Our target is a tetratricopeptide repeat protein from Nitrososphaerota, or possibly one domain of it.

Here is its sequence: MTKKSPNSKKDAVYAKDESAYKNDDKKELVRLLSSGSRFYDDGKYPEAISEFDKALAIAPDDPIALSNKAGALIEMSQYEKAVPLLDKALTVDPLMASALYNKAAYLSLMGEINESLSYLERAIKINPDMAKLAKNDKDFLYVRNLPGFSVIVD

The site spans several helices and their connecting loops, mixing hydrophobic patches with charged side chains.

We start from this 89-residue minibinder: MEEKKIELFKKAREKVKELYKEYGVDPDKMVEFGQSFNFEKDILKLYSPKGIKEIPVPFSDLEEFEKYMKELLKKIKDYLKEVLEELKK

Predicted complex (target, then binder):
């Protein structure tokens, strides 16, 4: 999904009759998420953010849109704008691996080492593929040599 | 979050990923297929090129979630069949 594509995979379950949008809006939301993800993968972060903003206009609490926009903002070093989006996504889905991962990356860059590793460990427990991603992620460069990091990712 | 809950959701995610792969899609590699959890509203969203399907899920009740798992996988399977059939048109 994002360039640091922590693979925002979600586990499954039920529909209540709570649709908040029309059928055409549901299709457009998916198209915007897909388009934004493609821009992100191409390194076109302002374009990705524009698509995710359009998605959020349709579904303001969509955790995929929130987390992906935050990821694009992080790639542009706009962390202060990203953090509220991550926190909102984690309020909706506390087990969202991509949001946990991006929060860990932010905290690493801010020098909040213990909190960063706590979030990273939570992300990896949910999606173990993120351990490999974290090893190669420059946002974790300053924690990479610490025993706490090695325990989590190895 | 409880370690037991995390392990249950991890296992469920793996089963769903296997199901998607049986239908020729891999949500890790296809941006138009995916899912998201809303633990505040007990809703699972399934994303596809045909839109979004919302399924109510007892995330707040671990015992009920565990009992519901087979029914949930069947609902996801049925949805994937429907979407993929429509996309062939």
């Amino acid at each position: 999904m994002t360039k640091k594509s922590p693979n925002s995979k979600k586990d499954a379950v039920y529909a209540k009759d709570e649709s908040a949008y029309k059928n055409d809006d549901k299709k457009e939301l998916v198209r915007l998420l897909s388009s934004g993800s493609r821009f992100y993968d191409d390194g076109k972060y302002p374009e990705a953010i524009s698509e995710f903003d359009k998605a959020l206009a349709i579904a303001p609490d969509d955790p995929i849109a929130l987390s992906n926009k935050a990821g694009a903002l992080i790639e542009m070093s706009q962390y202060e704008k990203a953090v509220p989006l991550l926190d909102k996504a984690l309020t909706v889905d506390p087990l969202m691996a991509s949001a946990l991962y991006n929060k860990a990356a932010y905290l690493s860059l801010m020098g909040e080492i213990n909190e960063s590793l706590s979030y990273l460990e939570r992300a990896i427990k949910i999606n173990p593929d993120m351990a490999k991603l974290a090893k190669n992620d420059k946002d974790f460069l300053y924690v990479r040599n610490l025993p706490g990091f090695s325990v989590i990712v190895d | 979050m409880e370690e037991k809950k995390i392990e249950l959701f991890k296992k469920a995610r793996e089963k769903v990923k296997e199901l998607y792969k049986e239908y020729g899609v891999d949500p890790d590699k296809m941006v138009e297929f995916g899912q998201s959890f809303n633990f505040e509203k007990d809703i699972l969203k399934l994303y596809s090129p045909k839109g979004i399907k919302e399924i109510p899920v007892p995330f707040s009740d671990l015992e009920e979630f565990e009992k519901y798992m087979k029914e949930l996988l069947k609902k996801i399977k049925d949805y994937l069949k429907e979407v993929l059939e429509e996309l062939k048109k």

The binder's Y47 lies against target V30, L33 and I64, while its F39 meets the stretch from target V92 to L95. Every structure here is modelled, and every effect on binding is computed from those models rather than measured.

Our first candidate makes the changes I43T and K45Y in the binder's second strand. I43 has no stable target contact, while K45 forms a salt bridge with target D62. The pair is predicted to diminish binding. Neither new residue holds a contact, and the binder shifts. Tyrosine's bulk or the loss of hydrophobic isoleucine may unsettle the strand.

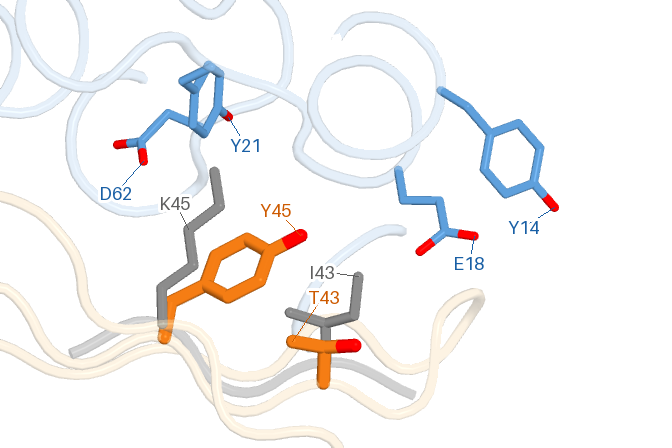
K45Y and I43T near target Y14, E18, Y21 and D62, with old side chains gray, new ones orange and target residues blue. The close-ups each come from a single predicted structure, whose polar contacts are dashed; a bond that most other predictions lack is treated as absent in the text.

Next come F9N and Y47A. F9, in the first helix, rests on target L95; Y47, in the second strand, covers its hydrophobic patch and hydrogen-bonds to target D62. The prediction is diminished binding. No reliable placement emerges, plausibly because both aromatic rings are gone.

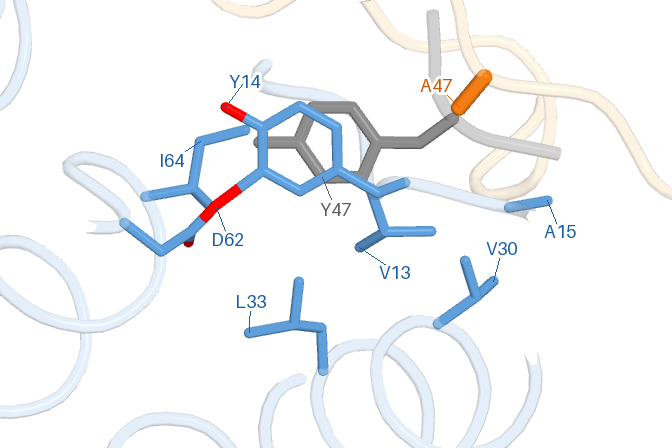
Y47A with target V30, L33, D62 and I64.

Now take R13Y and D28G. R13, in the first helix, grazes target I126, and loop residue D28 has no lasting partner. Binding is predicted to diminish. The binder's position becomes uncertain, and such sparse contacts do not explain why.

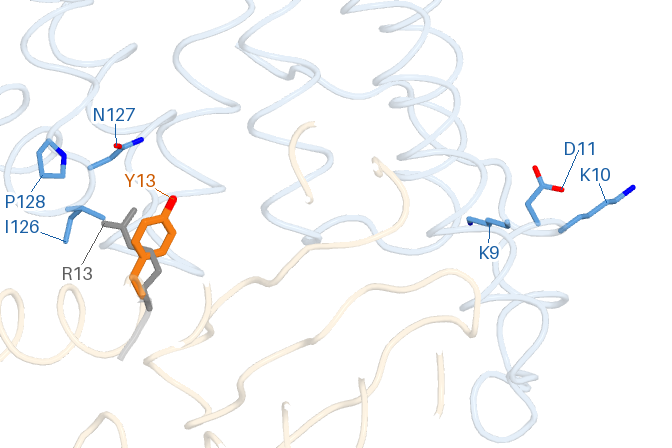
R13Y beside target I126, N127 and P128.

What about K17Y with F37K? K17, in the first helix, holds no contact, while F37, in the first strand, brushes target V92 and D93. This candidate is predicted to diminish binding sharply. It yields no dependable complex; perhaps the strand needs phenylalanine for its own packing.

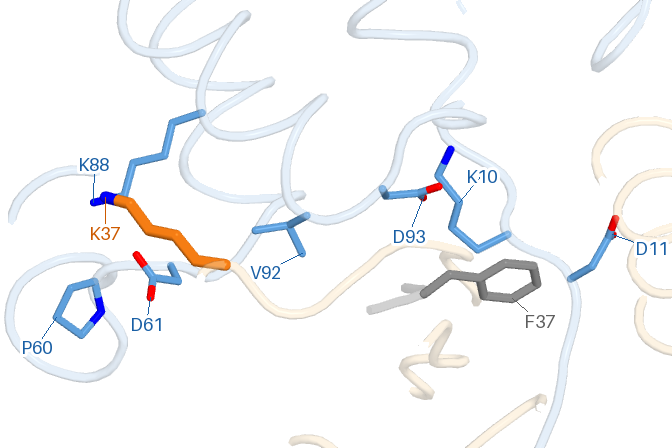
F37K, overlaid on the earlier pose, near target V92 and D93.

L44M, in the second strand, and V57D, in a loop, replace residues that do not steadily touch the target. Predicted binding is greatly diminished. The binder cannot be placed reliably, possibly because a charge replacing valine disturbs its fold.

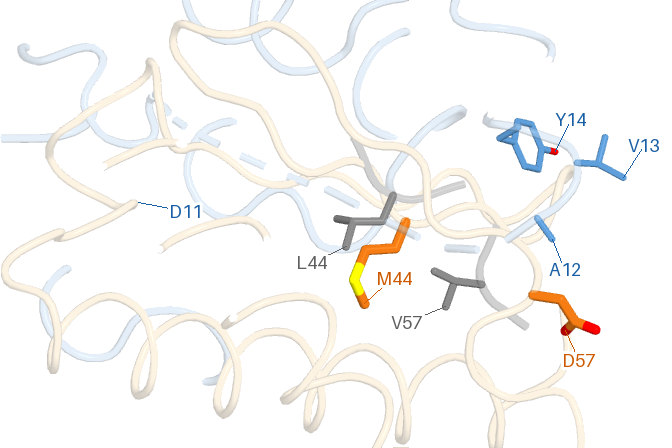
L44M and V57D with target D11 through Y14.

D28E and K41D in loops, with F65I in the second helix, also alter positions without stable partners. Predicted binding is essentially unchanged, so the starting sequence remains our working design. E28 hydrogen-bonds to target N127 but approaches the like-charged D129, and binder E32 loses its salt bridge to target R38 as the pose shifts. Gains and losses may cancel.

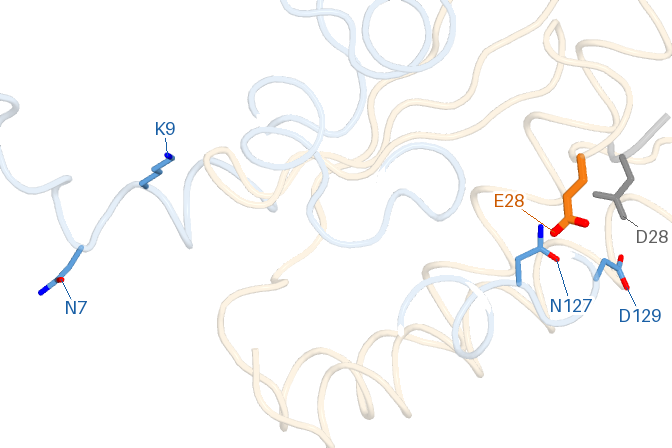
D28E beside target N127 and D129.

Consider K45T with P56I. K45 pairs with target D62, and P56, in the third strand, has no regular contact. Together they are predicted to boost binding, and this becomes the working design. T45 gives up the salt bridge, while I56 packs against target V13 and K16. The binder shifts, bringing its I6 onto target L95 and its I52 and E54 onto target Y21. Broader packing may outweigh the lost charge pair.

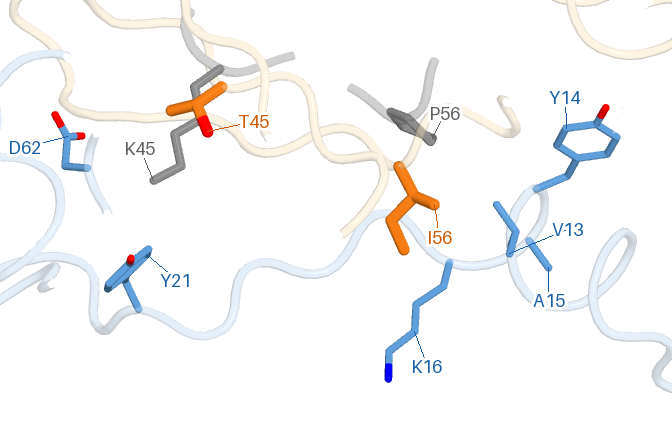
P56I and K45T with target V13, K16, Y21 and D62.

E32M and Y47I replace the loop glutamate paired with target R38 and the tyrosine bonded to target D62. They are predicted to diminish binding severely. No trustworthy pose results. Methionine lacks the charge, and isoleucine lacks the ring and hydroxyl, so either could be responsible.

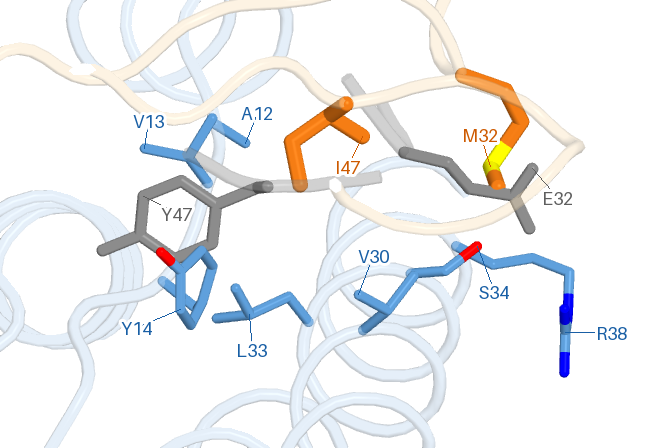
Y47I and E32M with target V30, L33, S34 and R38.

Then we have F9Y and I56P, where F9 contacts target L95 and I56 contacts target V13 and K16. Predicted binding holds level, and neither change is kept. Y9 still meets L95, while proline loses the isoleucine's contacts, suggesting those are dispensable.

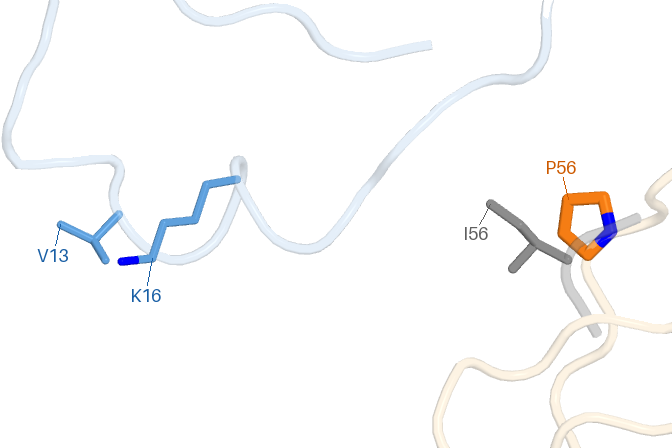
I56P with target V13 and K16.

I56P returns alongside Q35M and K50L. Q35, in the first strand, skims target I64; K50, in a loop, skims target K27; I56 again lies on V13 and K16. The combination is predicted to boost binding, and all three carry forward. M35 and L50 still touch only lightly, and P56 has no steady partner, so contacts offer little explanation. Removing a positive charge near K27 may help.

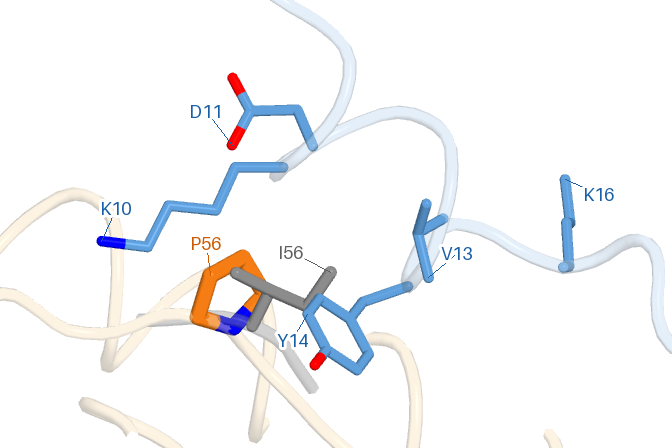
I56P near target V13, Y14 and K16.

Next are P49V, G51A and E54N. Loop residues P49 and G51 lie at the edge of contact around target K27, and E54, in the third strand, has no firm partner. Binding is predicted to diminish greatly. With no settled pose, we can only suspect that the loop depends on proline's rigidity or glycine's flexibility.

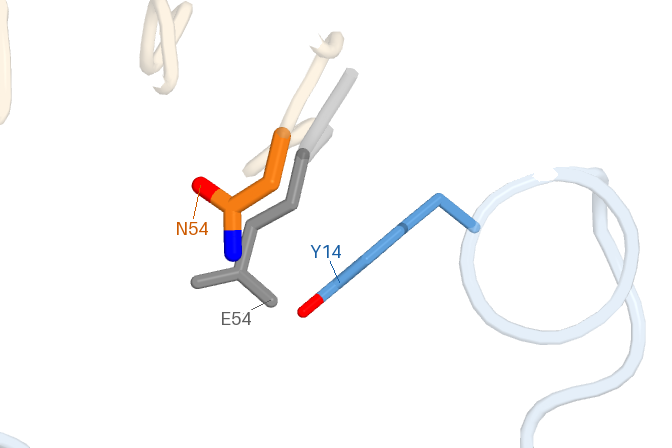
E54N, overlaid on the earlier pose, with target Y14.

Now try E32K with F39W. E32 touches target V30 and pairs with R38. F39, in a loop, packs against target D93 and P94 and makes a backbone hydrogen bond to V92. These changes are predicted to diminish binding. K32 lies on V30 and S34 without the salt bridge; W39 keeps the backbone bond but packs against P94 and L95. Charge reversal or the larger ring could be the cost.

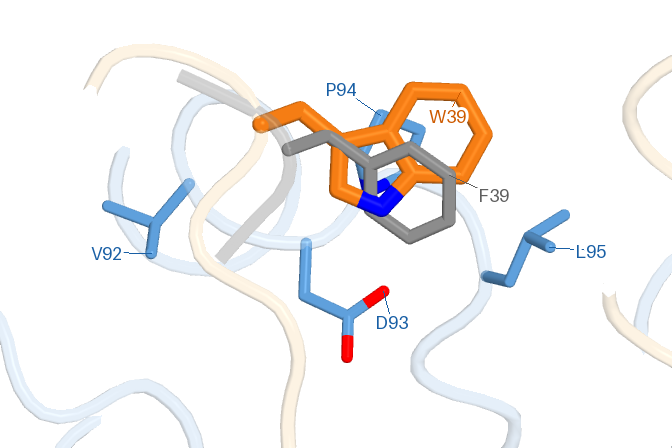
F39W against target V92 through L95.

F39G and G51L alter that same phenylalanine and the glycine grazing target K26, K27 and V30. Here predicted binding diminishes steeply. G39 retains the backbone bond but loses the packing, and L51 makes only glancing contact. The binder shifts, breaking a salt bridge between its R13 and target D93. The backbone bond alone may be insufficient, though leucine could also strain its loop.

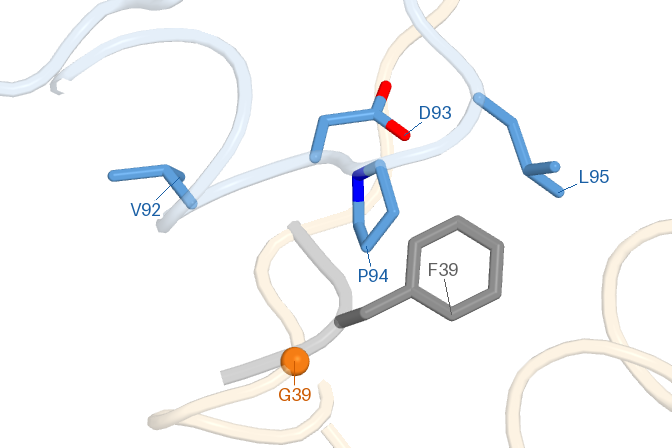
F39G against target V92 through L95.

Another candidate combines E2P, E40I and K53M. In loops, E2 brushes target L95 and E40 rests on target T91; K53, in the third strand, has no stable contact. The trio is predicted to diminish binding strongly. No reliable complex is obtained, leaving the cause unresolved.

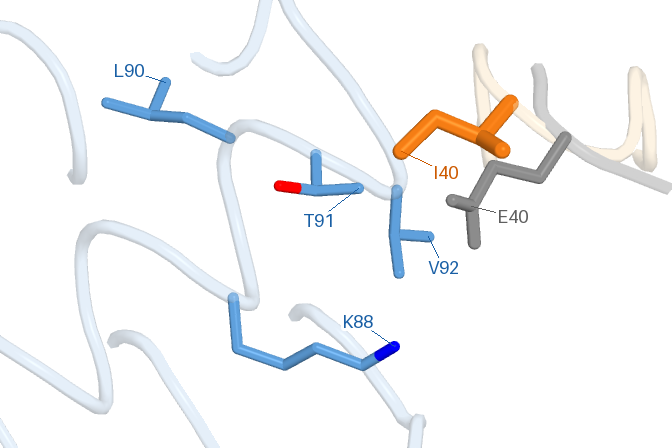
E40I, overlaid on the earlier pose, near target T91 and V92.

Turn to M35F and E54A. M35 lightly touches target I64, and E54 lacks a consistent partner. A boost in binding is predicted, and both join the working design. F35 still only grazes I64, A54 brushes target D17 and E18, and binder V31 gains a backbone hydrogen bond to target S34. Removing a negative charge near those acidic residues may ease repulsion, although the two changes cannot be separated.

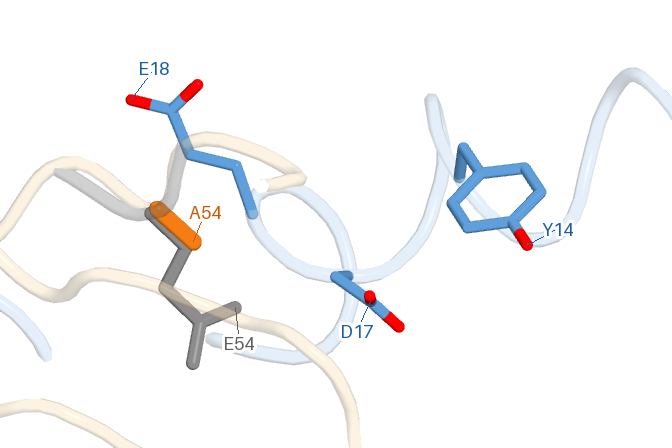
E54A with target Y14, D17 and E18.

What of R13V and K53Y? R13 pairs with target D93 and lies against L95, while K53 just reaches target E18. They are predicted to diminish binding substantially. Y53 finds target Y14, but V13 loses the salt bridge, and binder E3 and F9 lose their contacts with target K125 and L95, respectively. Arginine may help seat the whole first helix.

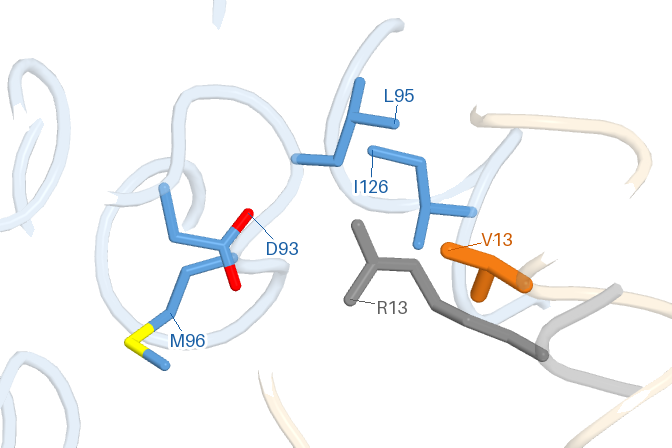
R13V with target D93, L95 and I126.

E3A and F39K change the first-helix glutamate paired with target K125 and the ring on target D93 and P94. Predicted binding is heavily diminished. A3 loses contact, while K39 keeps the backbone bond and touches P94 but no longer packs against D93. Losing the salt bridge and the ring may both contribute.

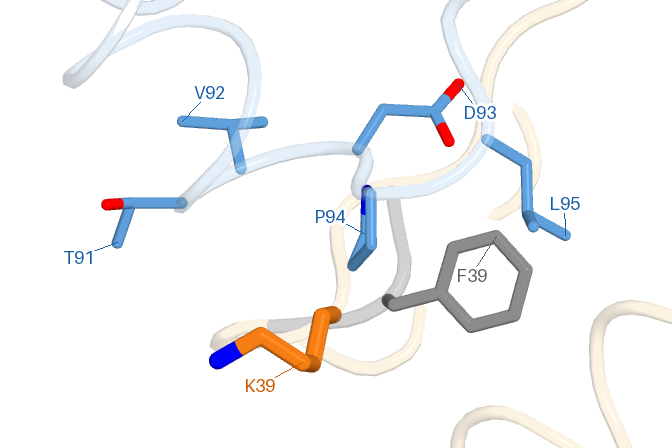
F39K with target T91 through L95.

The best design overall therefore carries Q35F, K45T, K50L and E54A, with proline restored at position 56. It is predicted to bind far better than the start, through a confidently modelled interface.

Here is its sequence: MEEKKIELFKKAREKVKELYKEYGVDPDKMVEFGFSFNFEKDILTLYSPLGIKAIPVPFSDLEEFEKYMKELLKKIKDYLKEVLEELKK

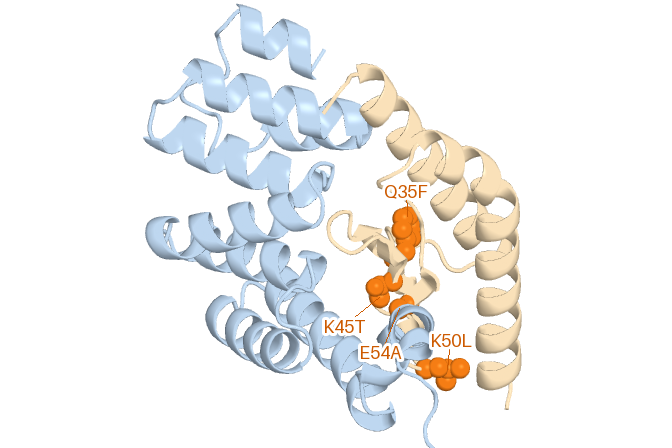
The final complex, with the target pale blue, the binder pale orange and side chains that differ from the start as orange spheres.

So what does this target want? Since the changes came in groups, our answers for single positions are inferences. The predictions favor two aromatic anchors on the binder: tyrosine at 47, covering target V30, L33 and I64 while bonding to D62, and phenylalanine at 39, lying on target D93 and P94 with its backbone bonded to V92. An aromatic ring at 9 suits target L95. They also favor keeping the charge pairs of binder E3, R13 and E32 with target K125, D93 and R38, respectively.

Around that core, the predictions favor hydrophobic residues at binder positions 35 and 50 and small, uncharged ones at 45 and 54. They argue against stripping the anchors' rings, breaking those charge pairs, putting charges in place of binder F37 or V57, or replacing G51, even though these last three positions make little or no contact with the target.